# A minibinder against a muconolactone isomerase domain-containing protein

The target is a muconolactone isomerase domain-containing protein: MQFLVLSRRRTNQFSDADFEQLVPSEGAQARHLYSIGFTRQIWHRGDMPGACQVVEAKDEGEVHETLATLPLARAGMLDFEIVPLKPYAGFSLP

The binder starts from this sequence: SEEERKKLLKQLKNVGKNFTVTMGMLTKGLKRLQGKLAEAEAAGGEEAAEEVEDLKEQIARIQKNMRKVKADYKEESAEIRAKLAAQ

Predicted complex (target, then binder):
């Protein structure tokens, strides 16, 4: 099952230097989540500091648990919005 | 082996650094929210009451996460120390 995940960096509470301390480990964990098939697509957001990704998980609980392994999430520096996705019906219409 | 011992000591040092940085960030966020809570409580009124309850929930979530980070650190460091002792 696929989910849209929008993350936002809590820049009102943490400085750029705070984020920089965790960026290398964040990148390493993000690469791992991609390699095991959790993260299917990911982009930096163009509207604010954060990421947009499509993830594969069995349920929303697994999404939350897996995202919590990211260093920035562990440190309480991110907010997440998770939207479960369904197949687009328009492609199967006459 | 001496190579395995060196790897384990490096791992233990990295676990400690990650713990210190993570707890530092959680503490910084907690202090900011506690400051906002004090301001909201001082402001008073009905609209401030909703903000107070929201801030209390955020503070509770950070405190829960701090407990988990501490527990993970204790477990992870103990595992590495056990491997070192088995050398």
């Amino acid at each position: 099952m696929q989910f849209l995940v929008l993350s936002r960096r809590r820049t009102n509470q943490f400085s750029d230097a705070d984020f920089e301390q965790l960026v290398p480990s964040e990148g390493a964990q993000a690469r791992h989540l991609y390699s095991i098939g959790f993260t299917r697509q990911i982009w930096h957001r163009g509207d604010m500091p954060g990421a947009c990704q499509v993830v594969e998980a069995k349920d929303e609980g697994e999404v939350h648990e897996t995202l919590a392994t990211l260093p920035l999430a562990r440190a309480g520096m991110l907010d997440f919005e998770i939207v479960p996705l369904k197949p687009y019906a328009g492609f199967s219409l006459p | 082996s001496e190579e395995e011992r060196k790897k384990l000591l490096k791992q233990l040092k990295n676990v400690g650094k990650n713990f210190t940085v993570t707890m530092g960030m959680l503490t910084k966020g907690l202090k900011r929210l506690q400051g906002k809570l004090a301001e909201a409580e001082a402001a008073g009124g009905e609209e401030a009451a909703e903000e107070v309850e929201d801030l209390k929930e955020q503070i509770a979530r950070i405190q829960k996460n701090m407990r988990k980070v501490k527990a993970d650190y204790k477990e992870e460091s103990a595992e590495i120390r056990a491997k070192l002792a088995a050398q």

All structures and binding outcomes described here are computer predictions, not measurements.

## The middle of helix 1 and its neighbors on helix 2

The first design combines M25I and N65R, and predicted binding is about the same. On binder helix 1, Met25 lies against target Phe14, Asp18, Gln21, Ala75 and Met77; isoleucine trades Ala75 for target Leu22 as the binder shifts. On helix 2, Asn65 hydrogen-bonds to the backbone of target Arg74, whereas arginine rests against target Ala75 and Gly76. The starting binder remains the parent sequence.

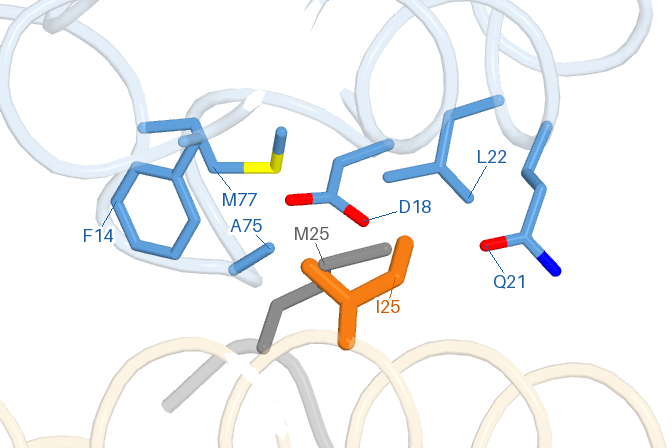
M25I, with the old side chain gray, the new one orange, and target residues including Phe14, Leu22 and Met77 blue. Each close-up shows one of several predicted models, with close polar atoms joined by dashes; the description keeps to bonds found in a majority of the models.

With M25L and L26M, the design is expected to be a weaker binder. Leu25 gains target Leu22 but loses Phe14, Gln21 and Ala75, while Met26 keeps Leu26's contact with target Ala75. Binder Asn65 also loses its hydrogen bond. Poorer packing may contribute, but neither replacement can be blamed alone.

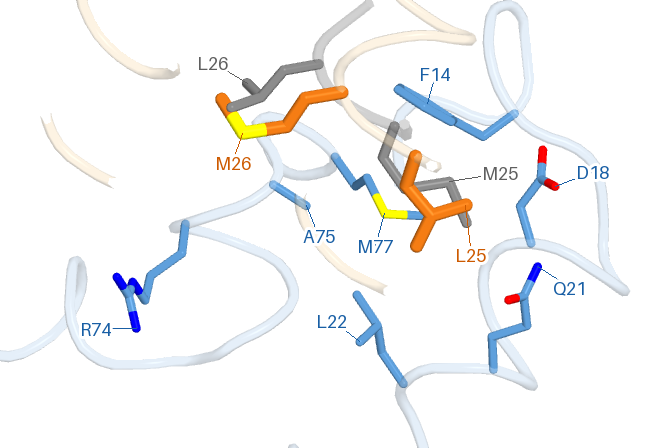
M25L and L26M beside target Phe14, Leu22, Ala75 and Met77.

M25K alone makes predicted binding far weaker. No reliable bound structure emerges, but a likely reason is that lysine brings a charge to where methionine meets the nonpolar target side chains Phe14, Ala75 and Met77.

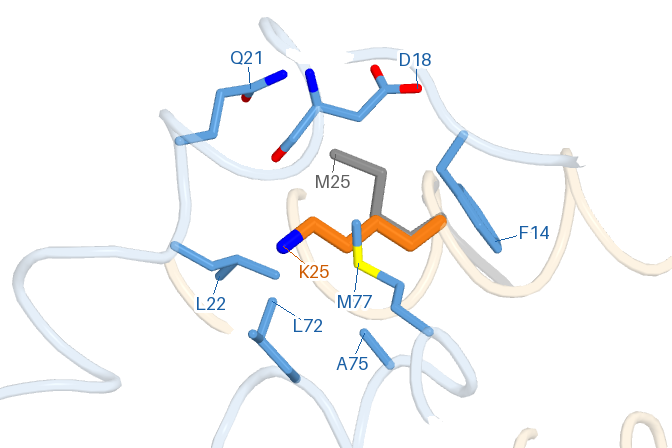
M25K overlaid on the parent's pose, near target Phe14, Ala75 and Met77.

Pairing L26V with K28A is expected to hurt greatly. In the parent sequence, Leu26 touches target Ala75, and Lys28 lies against target Phe14 and forms a salt bridge with Asp18. The new design cannot be placed with confidence. Both side chains are shorter, and alanine cannot pair with a charge, so either could matter.

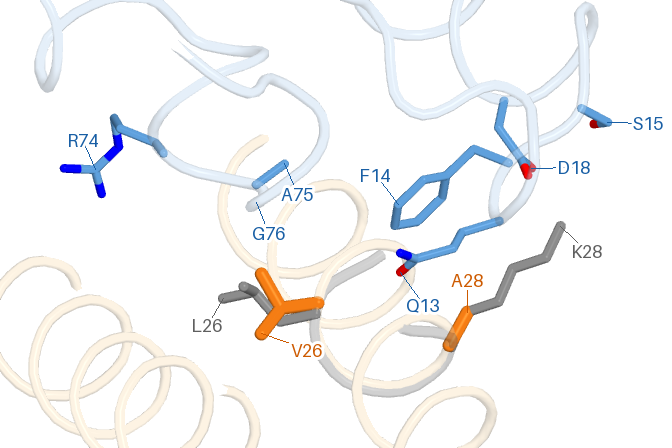
L26V and K28A overlaid on the parent's pose, near target Phe14, Asp18 and Ala75.

M25I by itself leaves predicted binding essentially unchanged and is not kept. Isoleucine again exchanges target Ala75 for Leu22, and the binder shifts, bringing its Leu26 to target Phe14 and its Arg32 into a salt bridge with target Asp18. The patch apparently accepts another sizable nonpolar residue, and comparison with the first design suggests that N65R adds little.

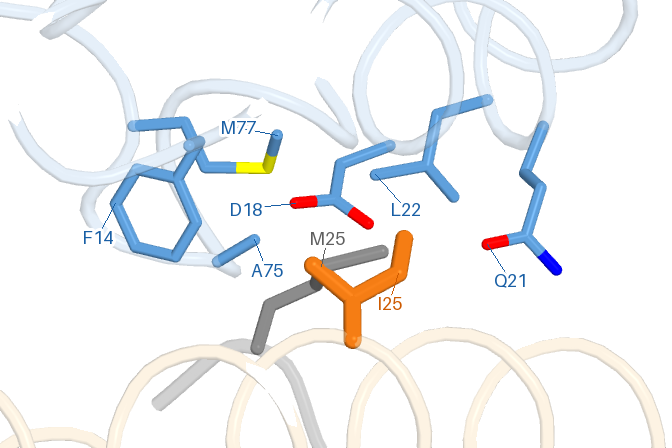
M25I among target Phe14, Leu22, Ala75 and Met77.

Predicted binding is much weaker with N65W and D72S, both on helix 2. These remove the side chains that hold target Arg74 through polar contacts: Asn65 at its backbone and Asp72 through a salt bridge. With no dependable structure, the loss of those contacts cannot be separated from tryptophan's bulk.

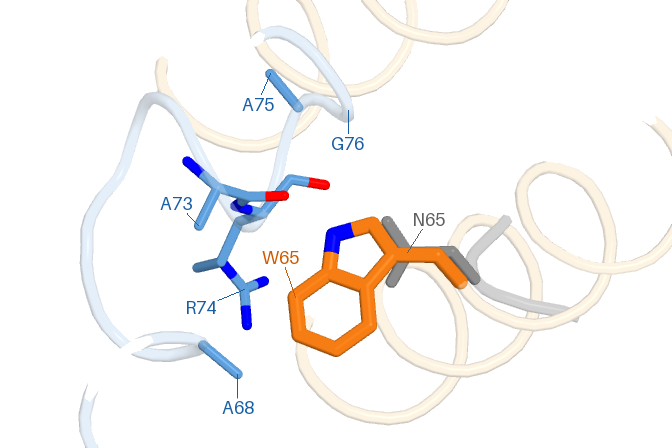
N65W overlaid on the parent's pose, near target Ala73, Arg74 and Gly76.

## Along the contact face of helix 1

T22I is expected to help, and this design becomes the parent sequence. Binder Thr22 sits against target Arg74 and Ala75; isoleucine keeps both and reaches target Leu22. It retains threonine's branching next to the backbone while exchanging the hydroxyl for hydrocarbon, which plausibly suits this largely nonpolar spot.

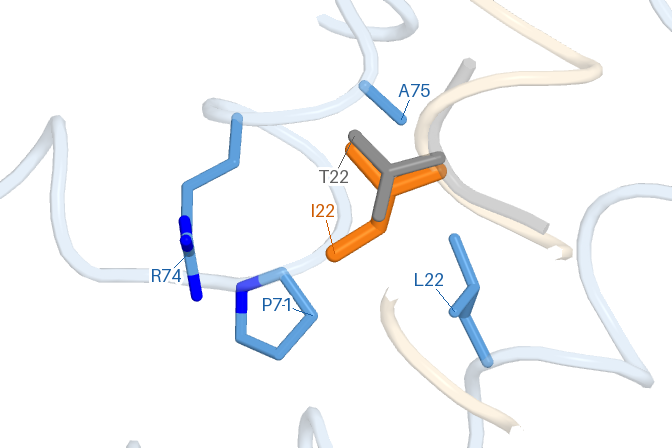
T22I beside target Leu22, Pro71, Arg74 and Ala75.

The I22M design is expected to be a far weaker binder. Methionine keeps target Arg74 and Ala75 but meets Pro71 instead of Leu22, and binder Asn65 loses its hydrogen bond. Being nonpolar seems insufficient here: a long, flexible chain may fit less well than a compact, branched one.

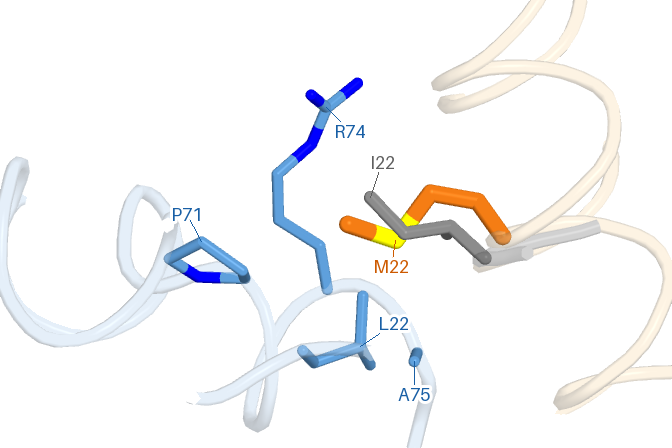
I22M beside target Leu22, Pro71, Arg74 and Ala75.

With M25V, predicted binding is weaker. Valine loses target Ala75 and gains Gln21 and Leu22 as the binder shifts. Binder Arg32 takes over from Lys28 in the salt bridge to target Asp18, and binder Arg61 approaches the like-charged target Arg10. Since isoleucine tolerates a similar shift, valine may simply be too small.

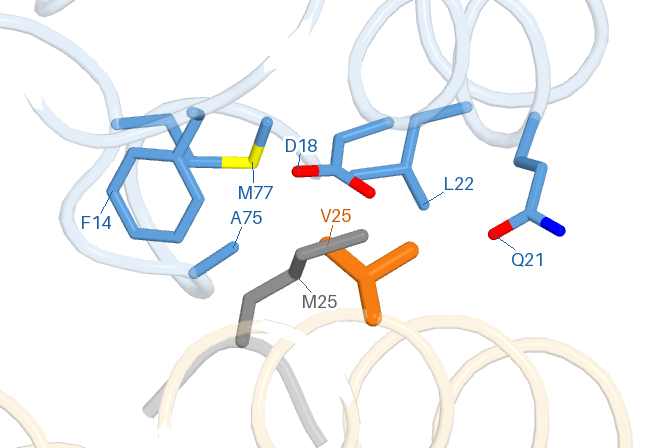
M25V among target Phe14, Asp18, Leu22 and Met77.

Together, I22S and R32K are expected to hurt badly. In the parent sequence, Ile22 covers target Leu22, Arg74 and Ala75, and Arg32 touches target Gln13; the new contacts are uncertain. Serine offers little nonpolar surface, a plausible cost, although the lysine's share is unknown.

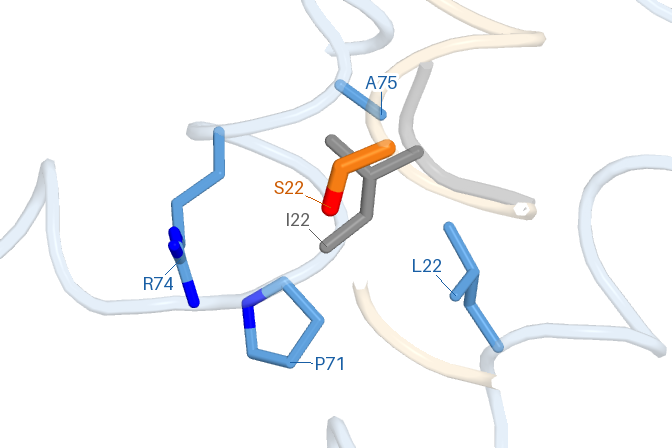
I22S overlaid on the parent's pose, near target Leu22, Arg74 and Ala75.

For I22L with L26D, predicted binding is far weaker, and no trustworthy placement is found. Leucine moves the branch point of a side chain that meets target Leu22, Arg74 and Ala75. Aspartate puts a charge where binder Leu26 meets the methyl group of target Ala75. Either could spoil the fit.

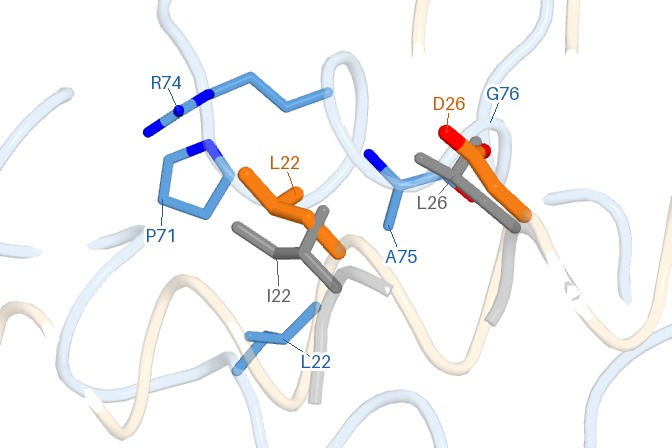
I22L and L26D overlaid on the parent's pose, near target Leu22, Arg74 and Ala75.

M25H is expected to give a much weaker binder. Histidine retains methionine's contacts with target Phe14, Asp18, Ala75 and Met77, and adds hydrogen bonds to target Gln21 and the Asp18 backbone. The contacts alone do not explain the result; perhaps those bonds fail to repay the cost of stripping water from a polar ring.

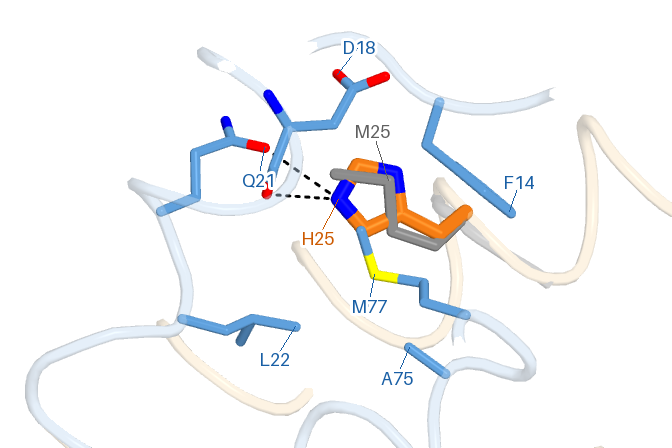
M25H among target Phe14, Asp18, Gln21 and Met77.

N18L and G24K together make predicted binding stronger, and both enter the parent sequence. Binder Asn18 only grazes target Leu22 and Ser25, while leucine also brushes Pro71 and Arg74. Binder Lys24 lightly touches target Gln21, where glycine has no steady partner. Such faint contacts explain little. Both new residues favor a helix more than the old ones, which may contribute, but neither is tested alone.

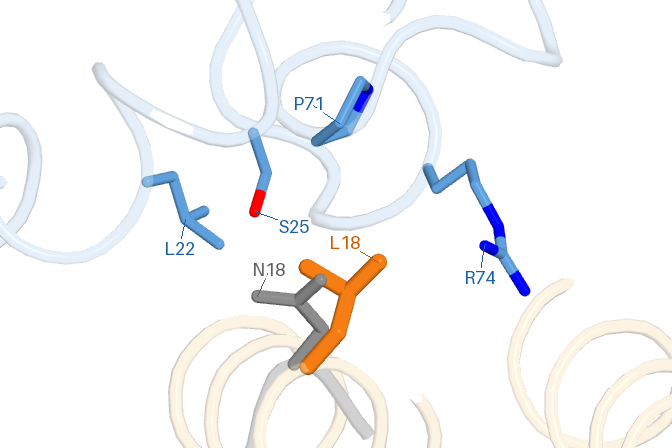
N18L near target Leu22, Ser25, Pro71 and Arg74.

## Around the target's Arg74

The N65Q design is expected to be a stronger binder and becomes the parent sequence. Glutamine, like asparagine, hydrogen-bonds to the backbone of target Arg74, so no new contact accounts for the gain. Its extra methylene may allow a more relaxed bond, and it generally suits helices better.

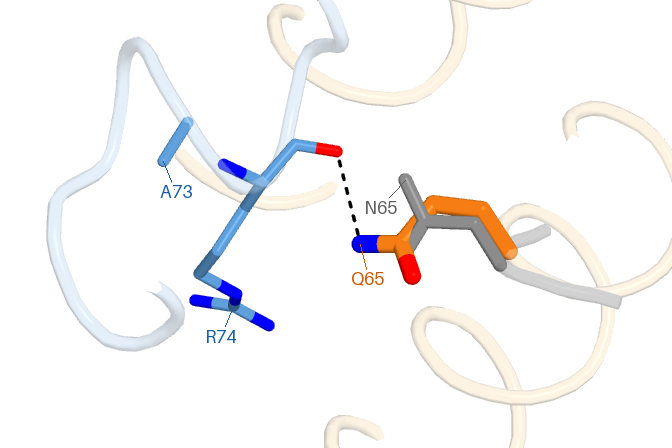
N65Q beside target Ala73 and Arg74.

I22F is expected to hurt. In the current parent sequence, Ile22 contacts target Arg74 and Ala75; phenylalanine adds target Leu22 and Pro71. Touching more of the target need not mean fitting it better, and the rigid ring may be too bulky here.

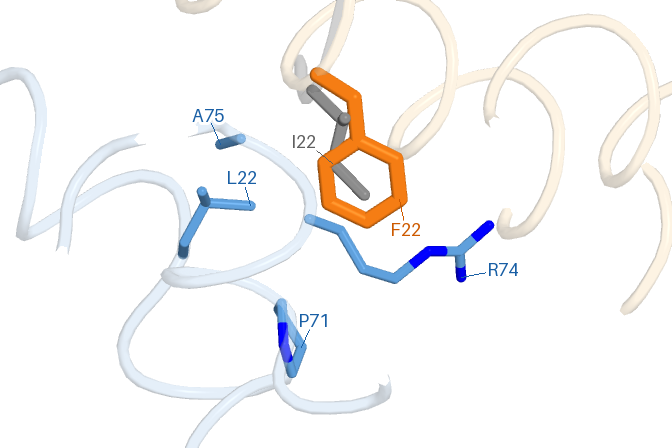
I22F beside target Leu22, Pro71, Arg74 and Ala75.

With L26W and Q65D, predicted binding is much weaker. Trp26 keeps target Ala75, adds Gly76 and hydrogen-bonds to the Arg74 backbone, while Asp65 loses glutamine's bond there and has no steady partner. Binder Glu76 gains a salt bridge to target Arg74. Charged aspartate cannot donate a hydrogen bond as an amide does, which may matter, as may tryptophan's size.

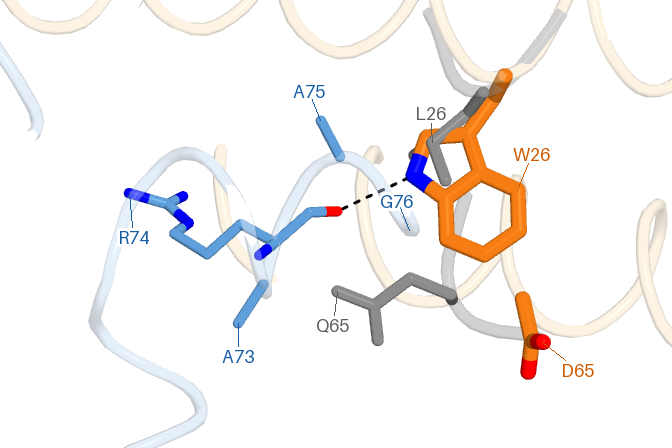
L26W and Q65D near target Arg74, Ala75 and Gly76.

Combining M25H with L26R is expected to hurt greatly. His25 keeps most of methionine's neighbors and hydrogen-bonds to target Gln21. Arg26 stays against target Ala75 and bonds to the backbone of Ala73 and Arg74, while binder Gln65 loses its bond. Histidine alone already carries a large predicted penalty, so arginine's role is unclear.

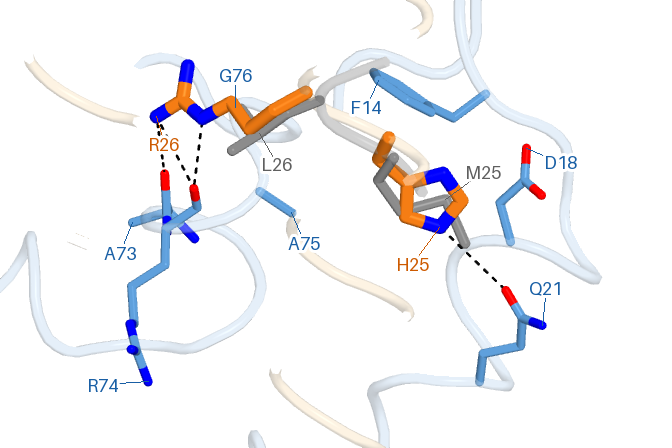
M25H and L26R near target Phe14, Gln21, Ala73 and Arg74.

V69E makes no appreciable difference to predicted binding and is not kept. On helix 2, Val69 only skims target Arg74, whereas glutamate lies against it and forms a salt bridge. The attraction may be offset by the cost of drawing both charges away from water.

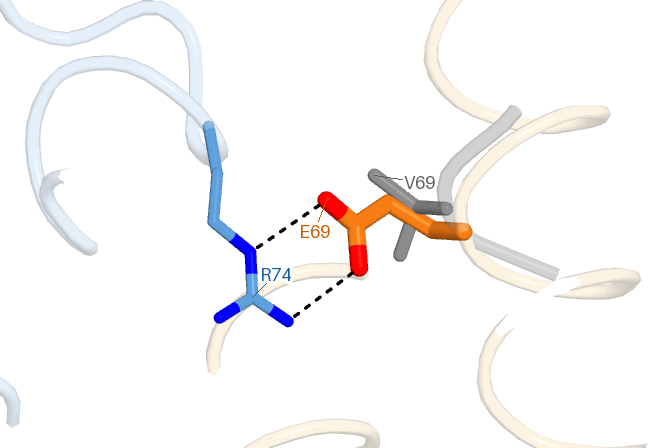
V69E beside target Arg74.

## The interface as a whole

The best design carries N18L, T22I, G24K and N65Q, and is expected to be a far stronger binder than the starting one: SEEERKKLLKQLKNVGKLFTVIMKMLTKGLKRLQGKLAEAEAAGGEEAAEEVEDLKEQIARIQKQMRKVKADYKEESAEIRAKLAAQ

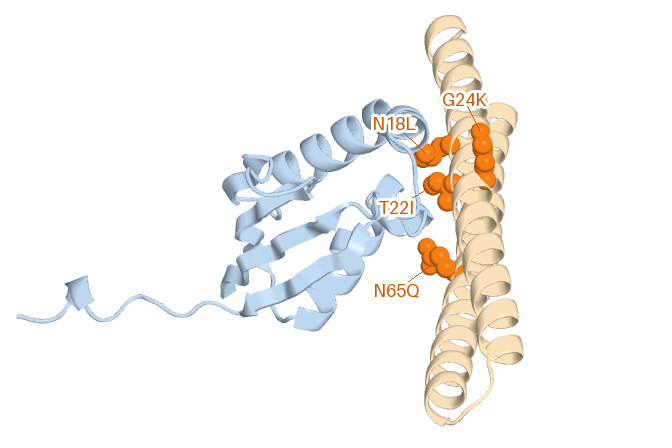
The final complex, with the target pale blue, the binder pale orange and side chains that differ from the start as orange spheres.

The predictions favor a nonpolar face on helix 1 with polar contacts at its edges. In the confidently modelled final interface, binder Met25 covers target Phe14, Asp18, Gln21, Ala75 and Met77. This position favors a sizable nonpolar side chain, with isoleucine about equal to methionine. Binder position 22, against target Arg74 and Ala75, does best with compact, branched isoleucine. Binder Leu18, Val21 and Leu26 extend the face to target Pro71, Leu22 and Ala75, respectively.

At the edges, binder Lys28 pairs with target Asp18 and binder Arg32 rests against target Gln13, though neither is replaced alone. On helix 2, glutamine is favored over asparagine at position 65 for the hydrogen bond to the target's Arg74 backbone.

The predictions disfavor lysine, histidine and the smaller valine at binder position 25, and methionine or phenylalanine at 22. Every design replacing Leu26 also fares worse, although each carries a second replacement. Extra hydrogen bonds or salt bridges bring no dependable predicted gain, so they should not come at the expense of the nonpolar fit.